# A nanobody interface with YoeB, side chain by side chain

The target was the putative mRNA interferase YoeB.

Target sequence: MEIEFHADALSDREYWMKSGNKIIQKKIGELIIAIGKDPFNGIGKPEPLKYQYTGLWSRRINKEHRLIYKVEENLIKIYSMKGHYY

Starting nanobody, numbered sequentially along the chain: EVQLVESGGGVVQPGGSLRLSCAASGFTIRNYYLYWYRQAAGIERELIASIGIRGSTYYVDSVKGRFTISRDNSENTMYLQMNSLRAEDTGLYYCATINPRSRRGDDVWGQGTLVTVSS

Predicted complex (target, then binder):
């Protein structure tokens, strides 16, 4: 299973690294590992998104932030790891 | 109907420049992740640039510093400015996004615009 990071996700990863928030950094790492093992089940309450975001999935980083990703045949695309999805 | 239409490809000498456009219709690009892929002969289509909803950009190392992705939400169009073109940049260039009408979230793709970099 290959993982492809997109622009907002890379910007968010840099933001979290600079923030010094080790709790969020650790959680994101755990979520990415879990997505790679099973994209649809596991930690972070994975759920499919709706409406204009149909086809994307969300996992909970914490109350305020979500990890947003898409599952393709042999590829996971990570789109965002900061903010709350609507 | 949701469509993406690329334009701006052509034949250019090494070191030259081209600007590709990706015009969207049937949806508004403002809240969508947008990407450029390129396909050279005998190679799988690969992501070369991406622009996020918040305006962040990503480039594969082989084009970084030479290509600039941008979006104009008021024109509903994404662009790829390609400078310092090289022979290895020759290929079919596609824009893509997540299809807003797809239940599975399949991408919608343009038909591609051909870029040929040749002496």

All structures and binding outcomes here were predicted in silico from a model's assessment of the interface, and none was measured.

## CDR3 and nearby CDR1 positions

The first mutant, I29F/I98S/R103P, was predicted to diminish binding relative to the starting design. The binder's Ile98 had rested against the target's Leu56 and Tyr79, its Arg103 had grazed target Thr54 and Gly55, and its Ile29 had made no lasting contact. The mutant could not be placed reliably on YoeB, so there were no new contacts to compare and no single substitution to blame.

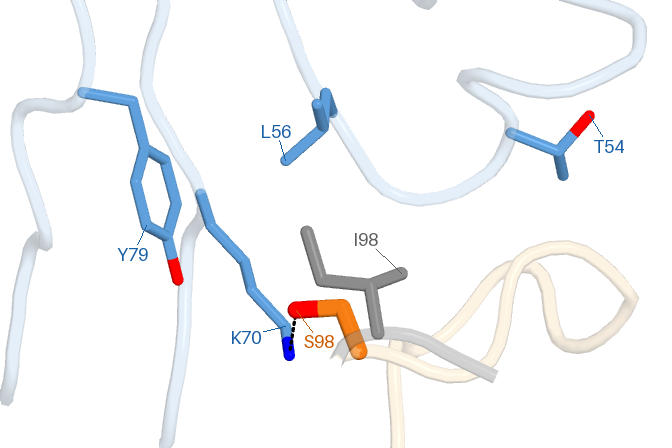
I98S is shown with the old side chain in gray, the new one in orange, and target Thr54, Leu56, Lys70 and Tyr79 in blue. Each close-up shows one of several predicted models, with close polar atoms joined by dashes; the text counts only contacts that most of the models share.

For R30S/R103P/D107T, the predicted effect was negative. The binder's Asp107 had formed salt bridges with target Lys70 and Lys77, which a neutral threonine cannot do, while binder Arg30 had no stable partner. With the mutant's position uncertain, the cost of removing either charge remained unknown.

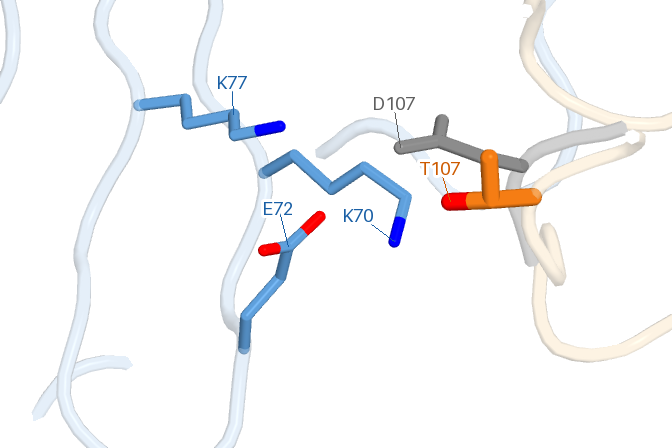
D107T is shown beside target Lys70, Glu72 and Lys77.

I29F/R103P/D107T recombined substitutions already seen and was predicted to be deleterious. Of the binder residues replaced, only Asp107 had engaged the target firmly, and again no dependable complex emerged.

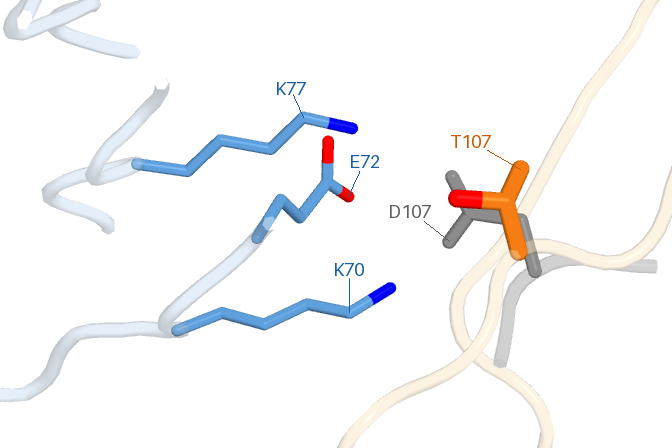
D107T is shown near target Lys70, Glu72 and Lys77, with the mutant superposed on the earlier design's pose.

I98S/R101Q/R103P was predicted to diminish binding, leaving the starting design as the running best. Binder Arg101 had held no steady contact, and this mutant also lacked a well-defined binding mode. The substitution common to all the mutants so far was R103P. Proline restricts the backbone and removes an amide hydrogen, so it may have altered the shape of CDR3, although it was not examined alone.

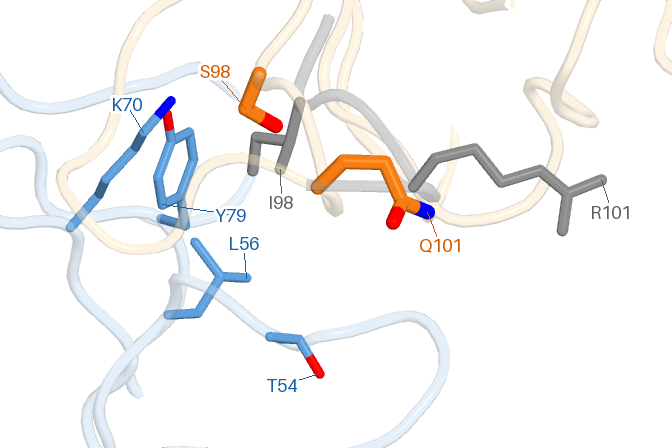
I98S and R101Q are shown with target Thr54, Leu56, Lys70 and Tyr79.

Y32S/I98S/D107T was predicted to boost binding greatly, and all three substitutions passed into the new running best. Binder Ser98 lay against target Lys70, whereas the isoleucine had touched Leu56 and Tyr79. Binder Thr107 exchanged the aspartate's salt bridges for a hydrogen bond to Lys70, and no longer put a negative charge beside target Glu72. A neutral hydroxyl may suit this patch of mixed charges.

In CDR1, Ser32 gave up the tyrosine's faint contact with target Gln52, while neighboring Asn31 settled against target Gln52 and Tyr53 and hydrogen-bonded to the latter. In the binder's framework, Tyr37 lost its hydrogen bond to target Lys77, and Leu47 left target Glu4 and His6. The gain belonged to the whole combination, though the presence of I98S and D107T here added to the suspicion of the earlier proline.

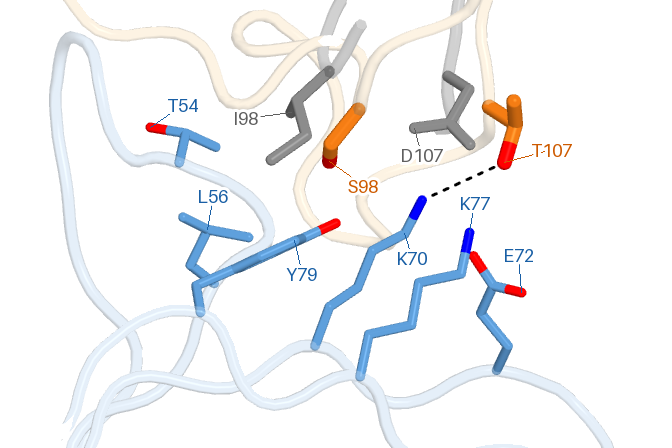
I98S and D107T are shown among target Leu56, Lys70, Glu72, Lys77 and Tyr79.

## CDR1, CDR2 and the target surface around His6 and Asp8

On its own, I29F had a strongly negative predicted effect. Neither isoleucine nor phenylalanine at this binder position kept contact with YoeB, but the hydrogen bond from binder Asn31 to target Tyr53 disappeared. The larger ring probably acted indirectly, by changing how CDR1 was packed and presented.

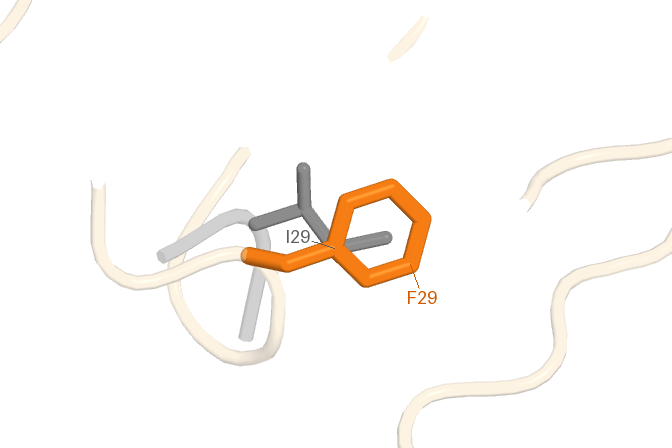
I29F is shown with no target residue close enough to be drawn.

S50G was predicted to diminish binding sharply. Binder Ser50 had sat against target His6, and the glycine mutant had no trustworthy placement. Removing even this small side chain may have left a gap by the histidine or made the base of CDR2 too flexible.

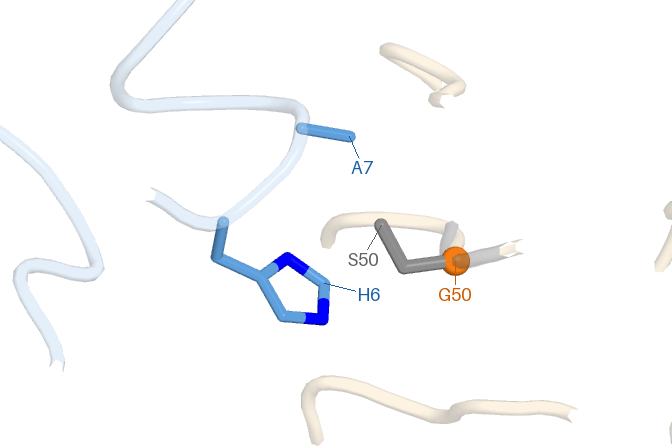
S50G is shown near target His6 and Ala7, with the mutant superposed on the earlier design's pose.

R54Y/Y58L/R103G was predicted to be highly deleterious. Binder Arg54 had lain against target Asp8, with a backbone hydrogen bond to it, salt bridges to Asp8 and Asp12, and a hydrogen bond to Ser80. Binder Tyr58 had covered target Ala7 and Leu10, while Arg103 only skimmed the target. No reliable complex was obtained. Losing the positive charge facing an acidic helix was a plausible cause, but it could not be separated from the other changes.

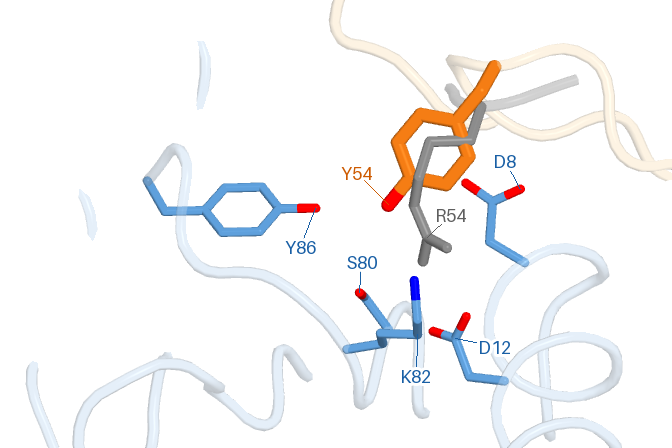
R54Y is shown on the earlier design's pose with target Asp8, Asp12, Ser80, Lys82 and Tyr86.

The predicted effect of L34D/Y58F/P100D was also strongly negative. Binder Leu34 had hydrogen-bonded through its backbone to target His6, and binder Pro100 had brushed target Tyr51, Gln52 and Thr54. Y58F preserved the ring that had met target Ala7 and Leu10. The mutant's orientation was unresolved, but the side chain at position 34 usually points into a nanobody's core, where an aspartate would probably be costly.

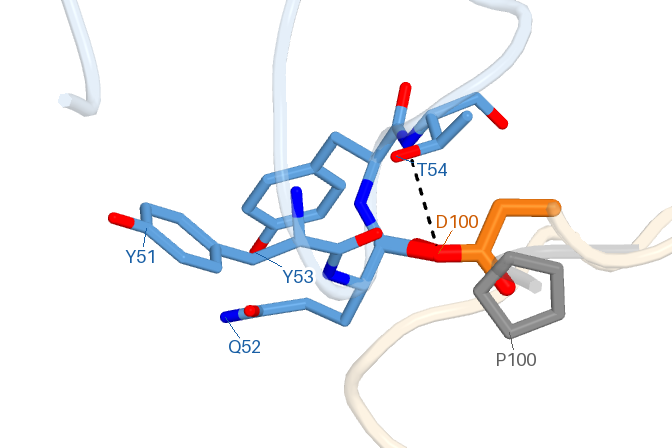
P100D is shown next to target Tyr51, Gln52, Tyr53 and Thr54.

With N31L/Y33L/R54K, predicted binding fell steeply. Leucine could not reproduce the side-chain polarity of binder Asn31, which had hydrogen-bonded to target Tyr53. Binder Tyr33 had nestled among target His6, Asp8, Leu56 and Tyr79 and hydrogen-bonded to Tyr86, and its replacement lacked both ring and hydroxyl. Lysine at binder position 54 kept the charge but not arginine's broad hydrogen-bonding group. Any of these losses could have mattered, and there was no convincing pose to distinguish them.

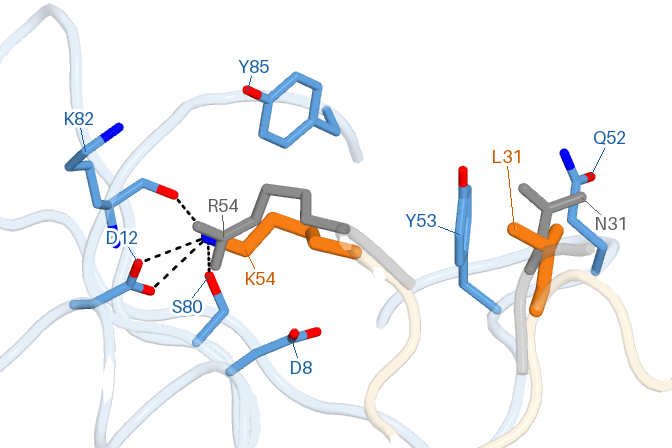
R54K and N31L are shown with target Asp8, Asp12, Gln52, Tyr53 and Ser80.

Y33W was predicted to be beneficial and became the running best. The binder's new tryptophan retained the contacts with target His6, Asp8, Leu56 and Tyr79 and extended to Tyr53 and Tyr85. The hydrogen bond to target Tyr86 gave way to bonds with Asp8 and the backbone of Tyr79. As the only substitution, it could take the credit: the larger indole apparently filled this partly aromatic hollow more completely while still offering a polar group.

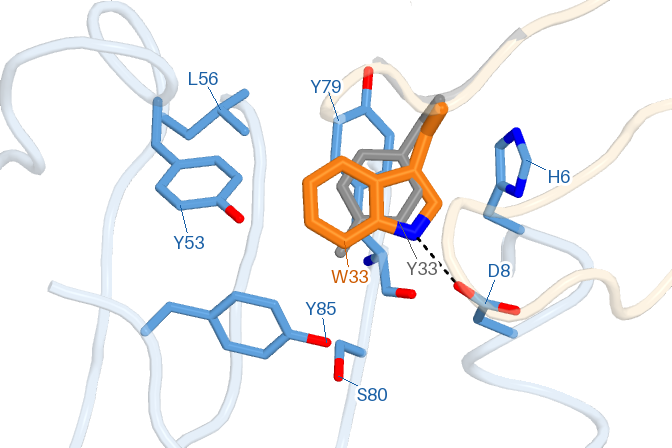
Y33W is shown among target His6, Asp8, Tyr53, Leu56, Tyr79 and Tyr85.

## Binder position 33 and the CDR3 edge

W33Y/R103I/T107S was predicted to diminish binding markedly against the new running best. Tyrosine at binder position 33 no longer reached target Tyr53 or Tyr85 and lacked the tryptophan's hydrogen bonds. The binder's Ile53 and Arg54 also lost their contacts with Tyr85. In CDR3, Ile103 still grazed target Thr54 and Gly55, and Ser107 kept the hydrogen bond to target Lys70. The visible losses thus centered on the reversion, without clearing the other substitutions.

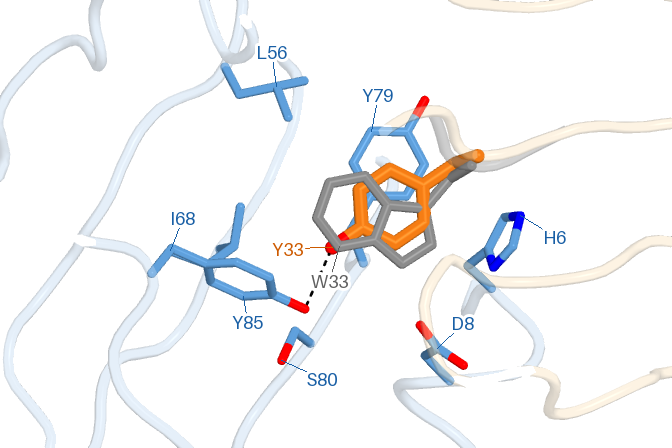
W33Y is shown with target His6, Asp8, Leu56, Tyr79 and Tyr85.

For W33Y/N99D/R103P, a large negative effect was predicted. Binder Tyr33 again covered less of the target than tryptophan had. Binder Asp99 stayed in marginal contact with target Thr54, as did Pro103 with target Thr54 and Gly55. Proline at this position therefore did not always prevent a defined complex, and any cost of the CDR3 changes was not evident in the contacts.

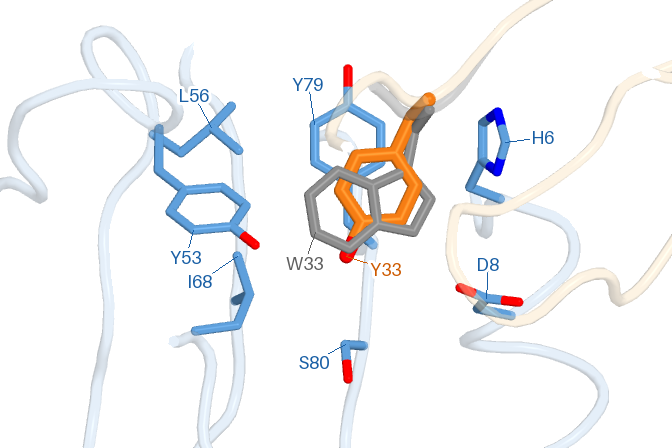
W33Y is shown with target His6, Asp8, Tyr53, Leu56 and Tyr79.

G55L/S98F/T107Q was predicted to be strongly deleterious. Binder Leu55, like the glycine before it, scarcely met target Asp8. Binder Phe98 touched target Leu56 as well as Lys70, but binder Gln107 lost the hydrogen bond to Lys70 and only skirted target Glu72 and Lys77. The added hydrophobic contact was not enough to carry the combination. Bulkier side chains may have fitted poorly around the lysine, or the CDR2 turn may have needed its glycine.

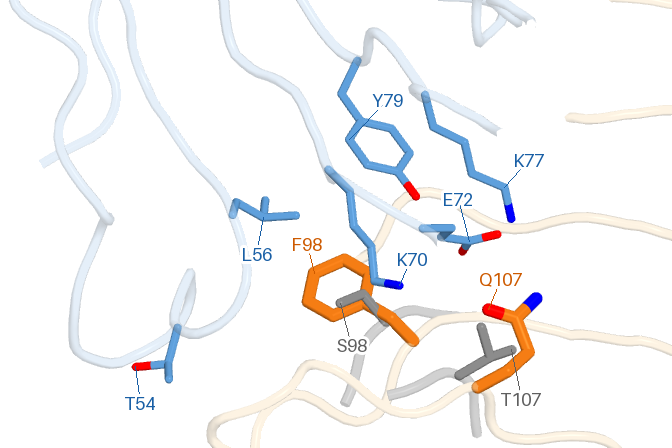
S98F and T107Q are shown with target Leu56, Lys70, Glu72, Lys77 and Tyr79.

## The binder residues surrounding target His6

Y35L had a negative predicted effect. Binder Tyr35 had spanned target His6 and Lys77, whereas leucine reached only the histidine. The longer, flatter aromatic side chain seemed better able to support the lysine as well.

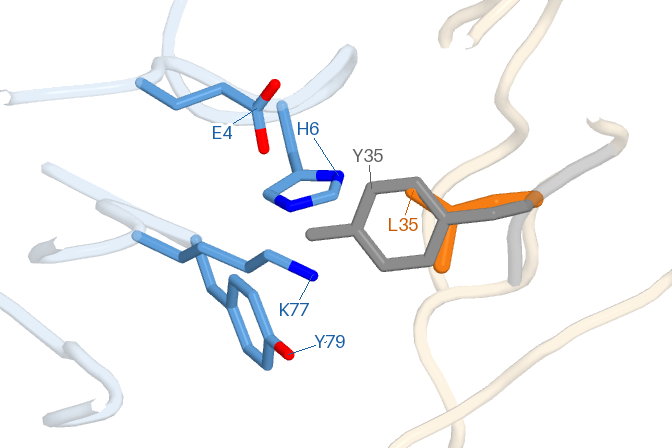
Y35L is shown beside target Glu4, His6, Lys77 and Tyr79.

W33Y/N99D/T107N was predicted to diminish binding, though less than the other mutants that restored tyrosine. Binder Tyr33 gave up the tryptophan's additional contacts but recovered its hydrogen bond to target Tyr86, and binder Ile53 parted from target Tyr85. In CDR3, Asp99 still brushed target Thr54, Asn107 kept the hydrogen bond to target Lys70, Ser98 gained one to the same lysine, and Pro100 closed onto target Gln52. These gains, or the retention of binder Arg103, may have softened the loss.

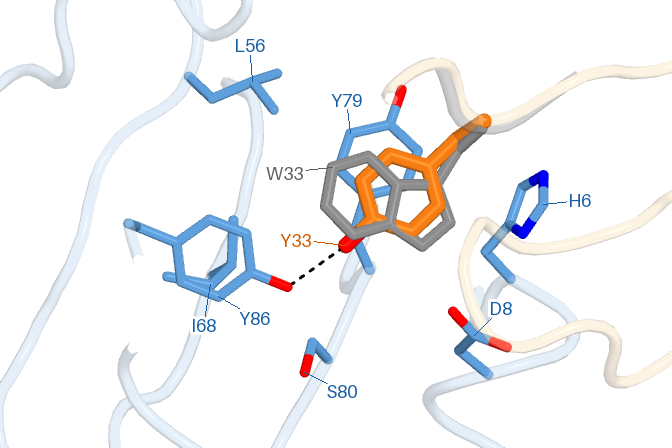
W33Y is shown with target His6, Asp8, Leu56, Tyr79 and Tyr86.

L34H was predicted to be severely deleterious. Binder Leu34 had engaged target His6 only through a backbone hydrogen bond, which histidine could in principle preserve, yet the mutant could not be positioned with confidence. Together with the earlier mutant containing L34D, this suggested that a hydrophobic side chain was needed to anchor the stretch carrying binder Trp33 and Tyr35.

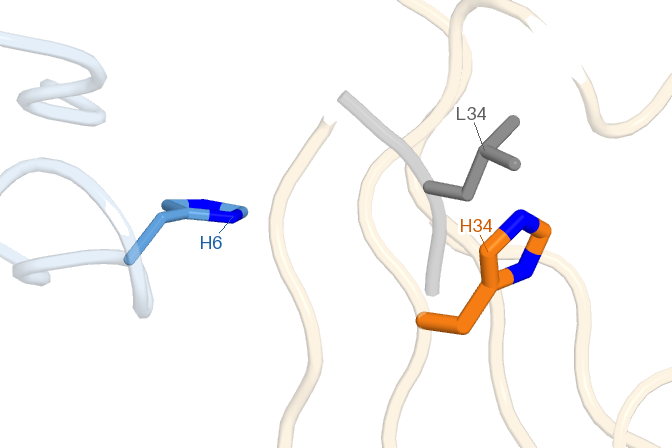
L34H is shown near target His6.

S50E was predicted to be roughly neutral and was not carried forward. The binder's glutamate kept the serine's contact with target His6 and added a hydrogen bond to the backbone of target Ala7. The cost of partly burying a carboxylate may have cancelled that gain. Set beside S50G, this suggested that having a side chain here mattered more than keeping it small.

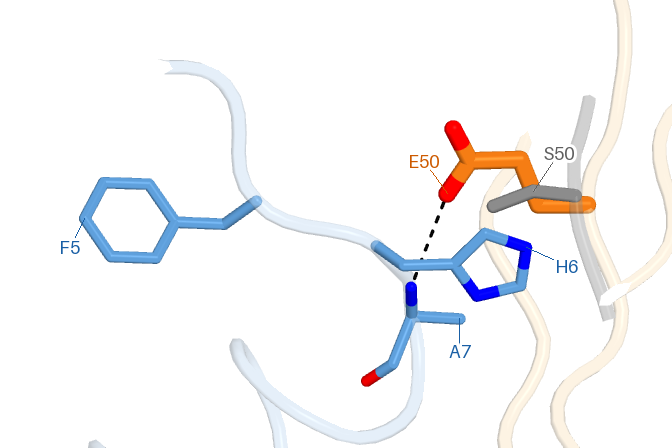
S50E is shown alongside target Phe5, His6 and Ala7.

## The whole interface

The best design overall carried Y32S/Y33W/I98S/D107T. It was predicted to bind far better than the starting nanobody, and its interface was modelled with confidence.

Final sequence: EVQLVESGGGVVQPGGSLRLSCAASGFTIRNSWLYWYRQAAGIERELIASIGIRGSTYYVDSVKGRFTISRDNSENTMYLQMNSLRAEDTGLYYCATSNPRSRRGDTVWGQGTLVTVSS

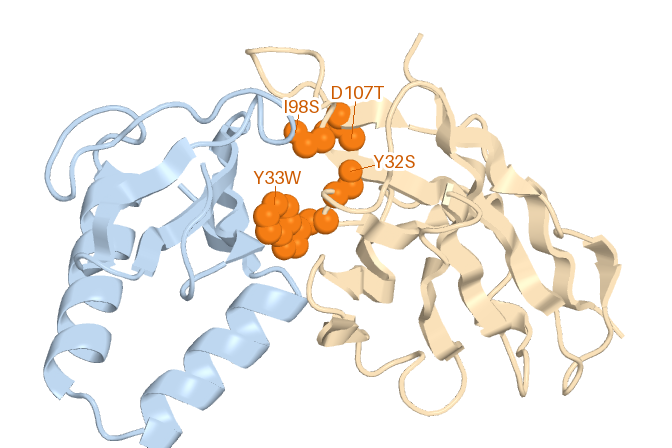
The final complex is shown with YoeB in pale blue, the nanobody in pale orange, and the side chains that differ from the start as orange spheres.

The predictions favored a binder built around a large aromatic residue at position 33, where tryptophan reached target His6, Asp8, Tyr53, Leu56, Tyr79 and Tyr85. Beside it, they favored a hydrophobic leucine at 34, tyrosine over leucine at 35, and a side chain at 50, either serine or glutamate, against target His6. Binder Asn31 supplied a polar link to target Tyr53.

In CDR2, the favored design paired Arg54 with the acidic helix bearing target Asp8 and Asp12. Binder Ser56 and the backbone of Ile53 hydrogen-bonded to Asp8, and binder Tyr58 covered target Ala7 and Leu10. In CDR3, small neutral polar residues at 98 and 107 joined the backbone of Gly105 around target Lys70. These preferences, like those for binder Asn31 and Ser32, rested on contacts or combined substitutions and were less certain.

The predictions argued against phenylalanine at binder position 29, a polar or charged residue at 34, and glycine at 50. More tentatively, they disfavored proline at 103, replacing Arg54, and added bulk at 55, 98 and 107.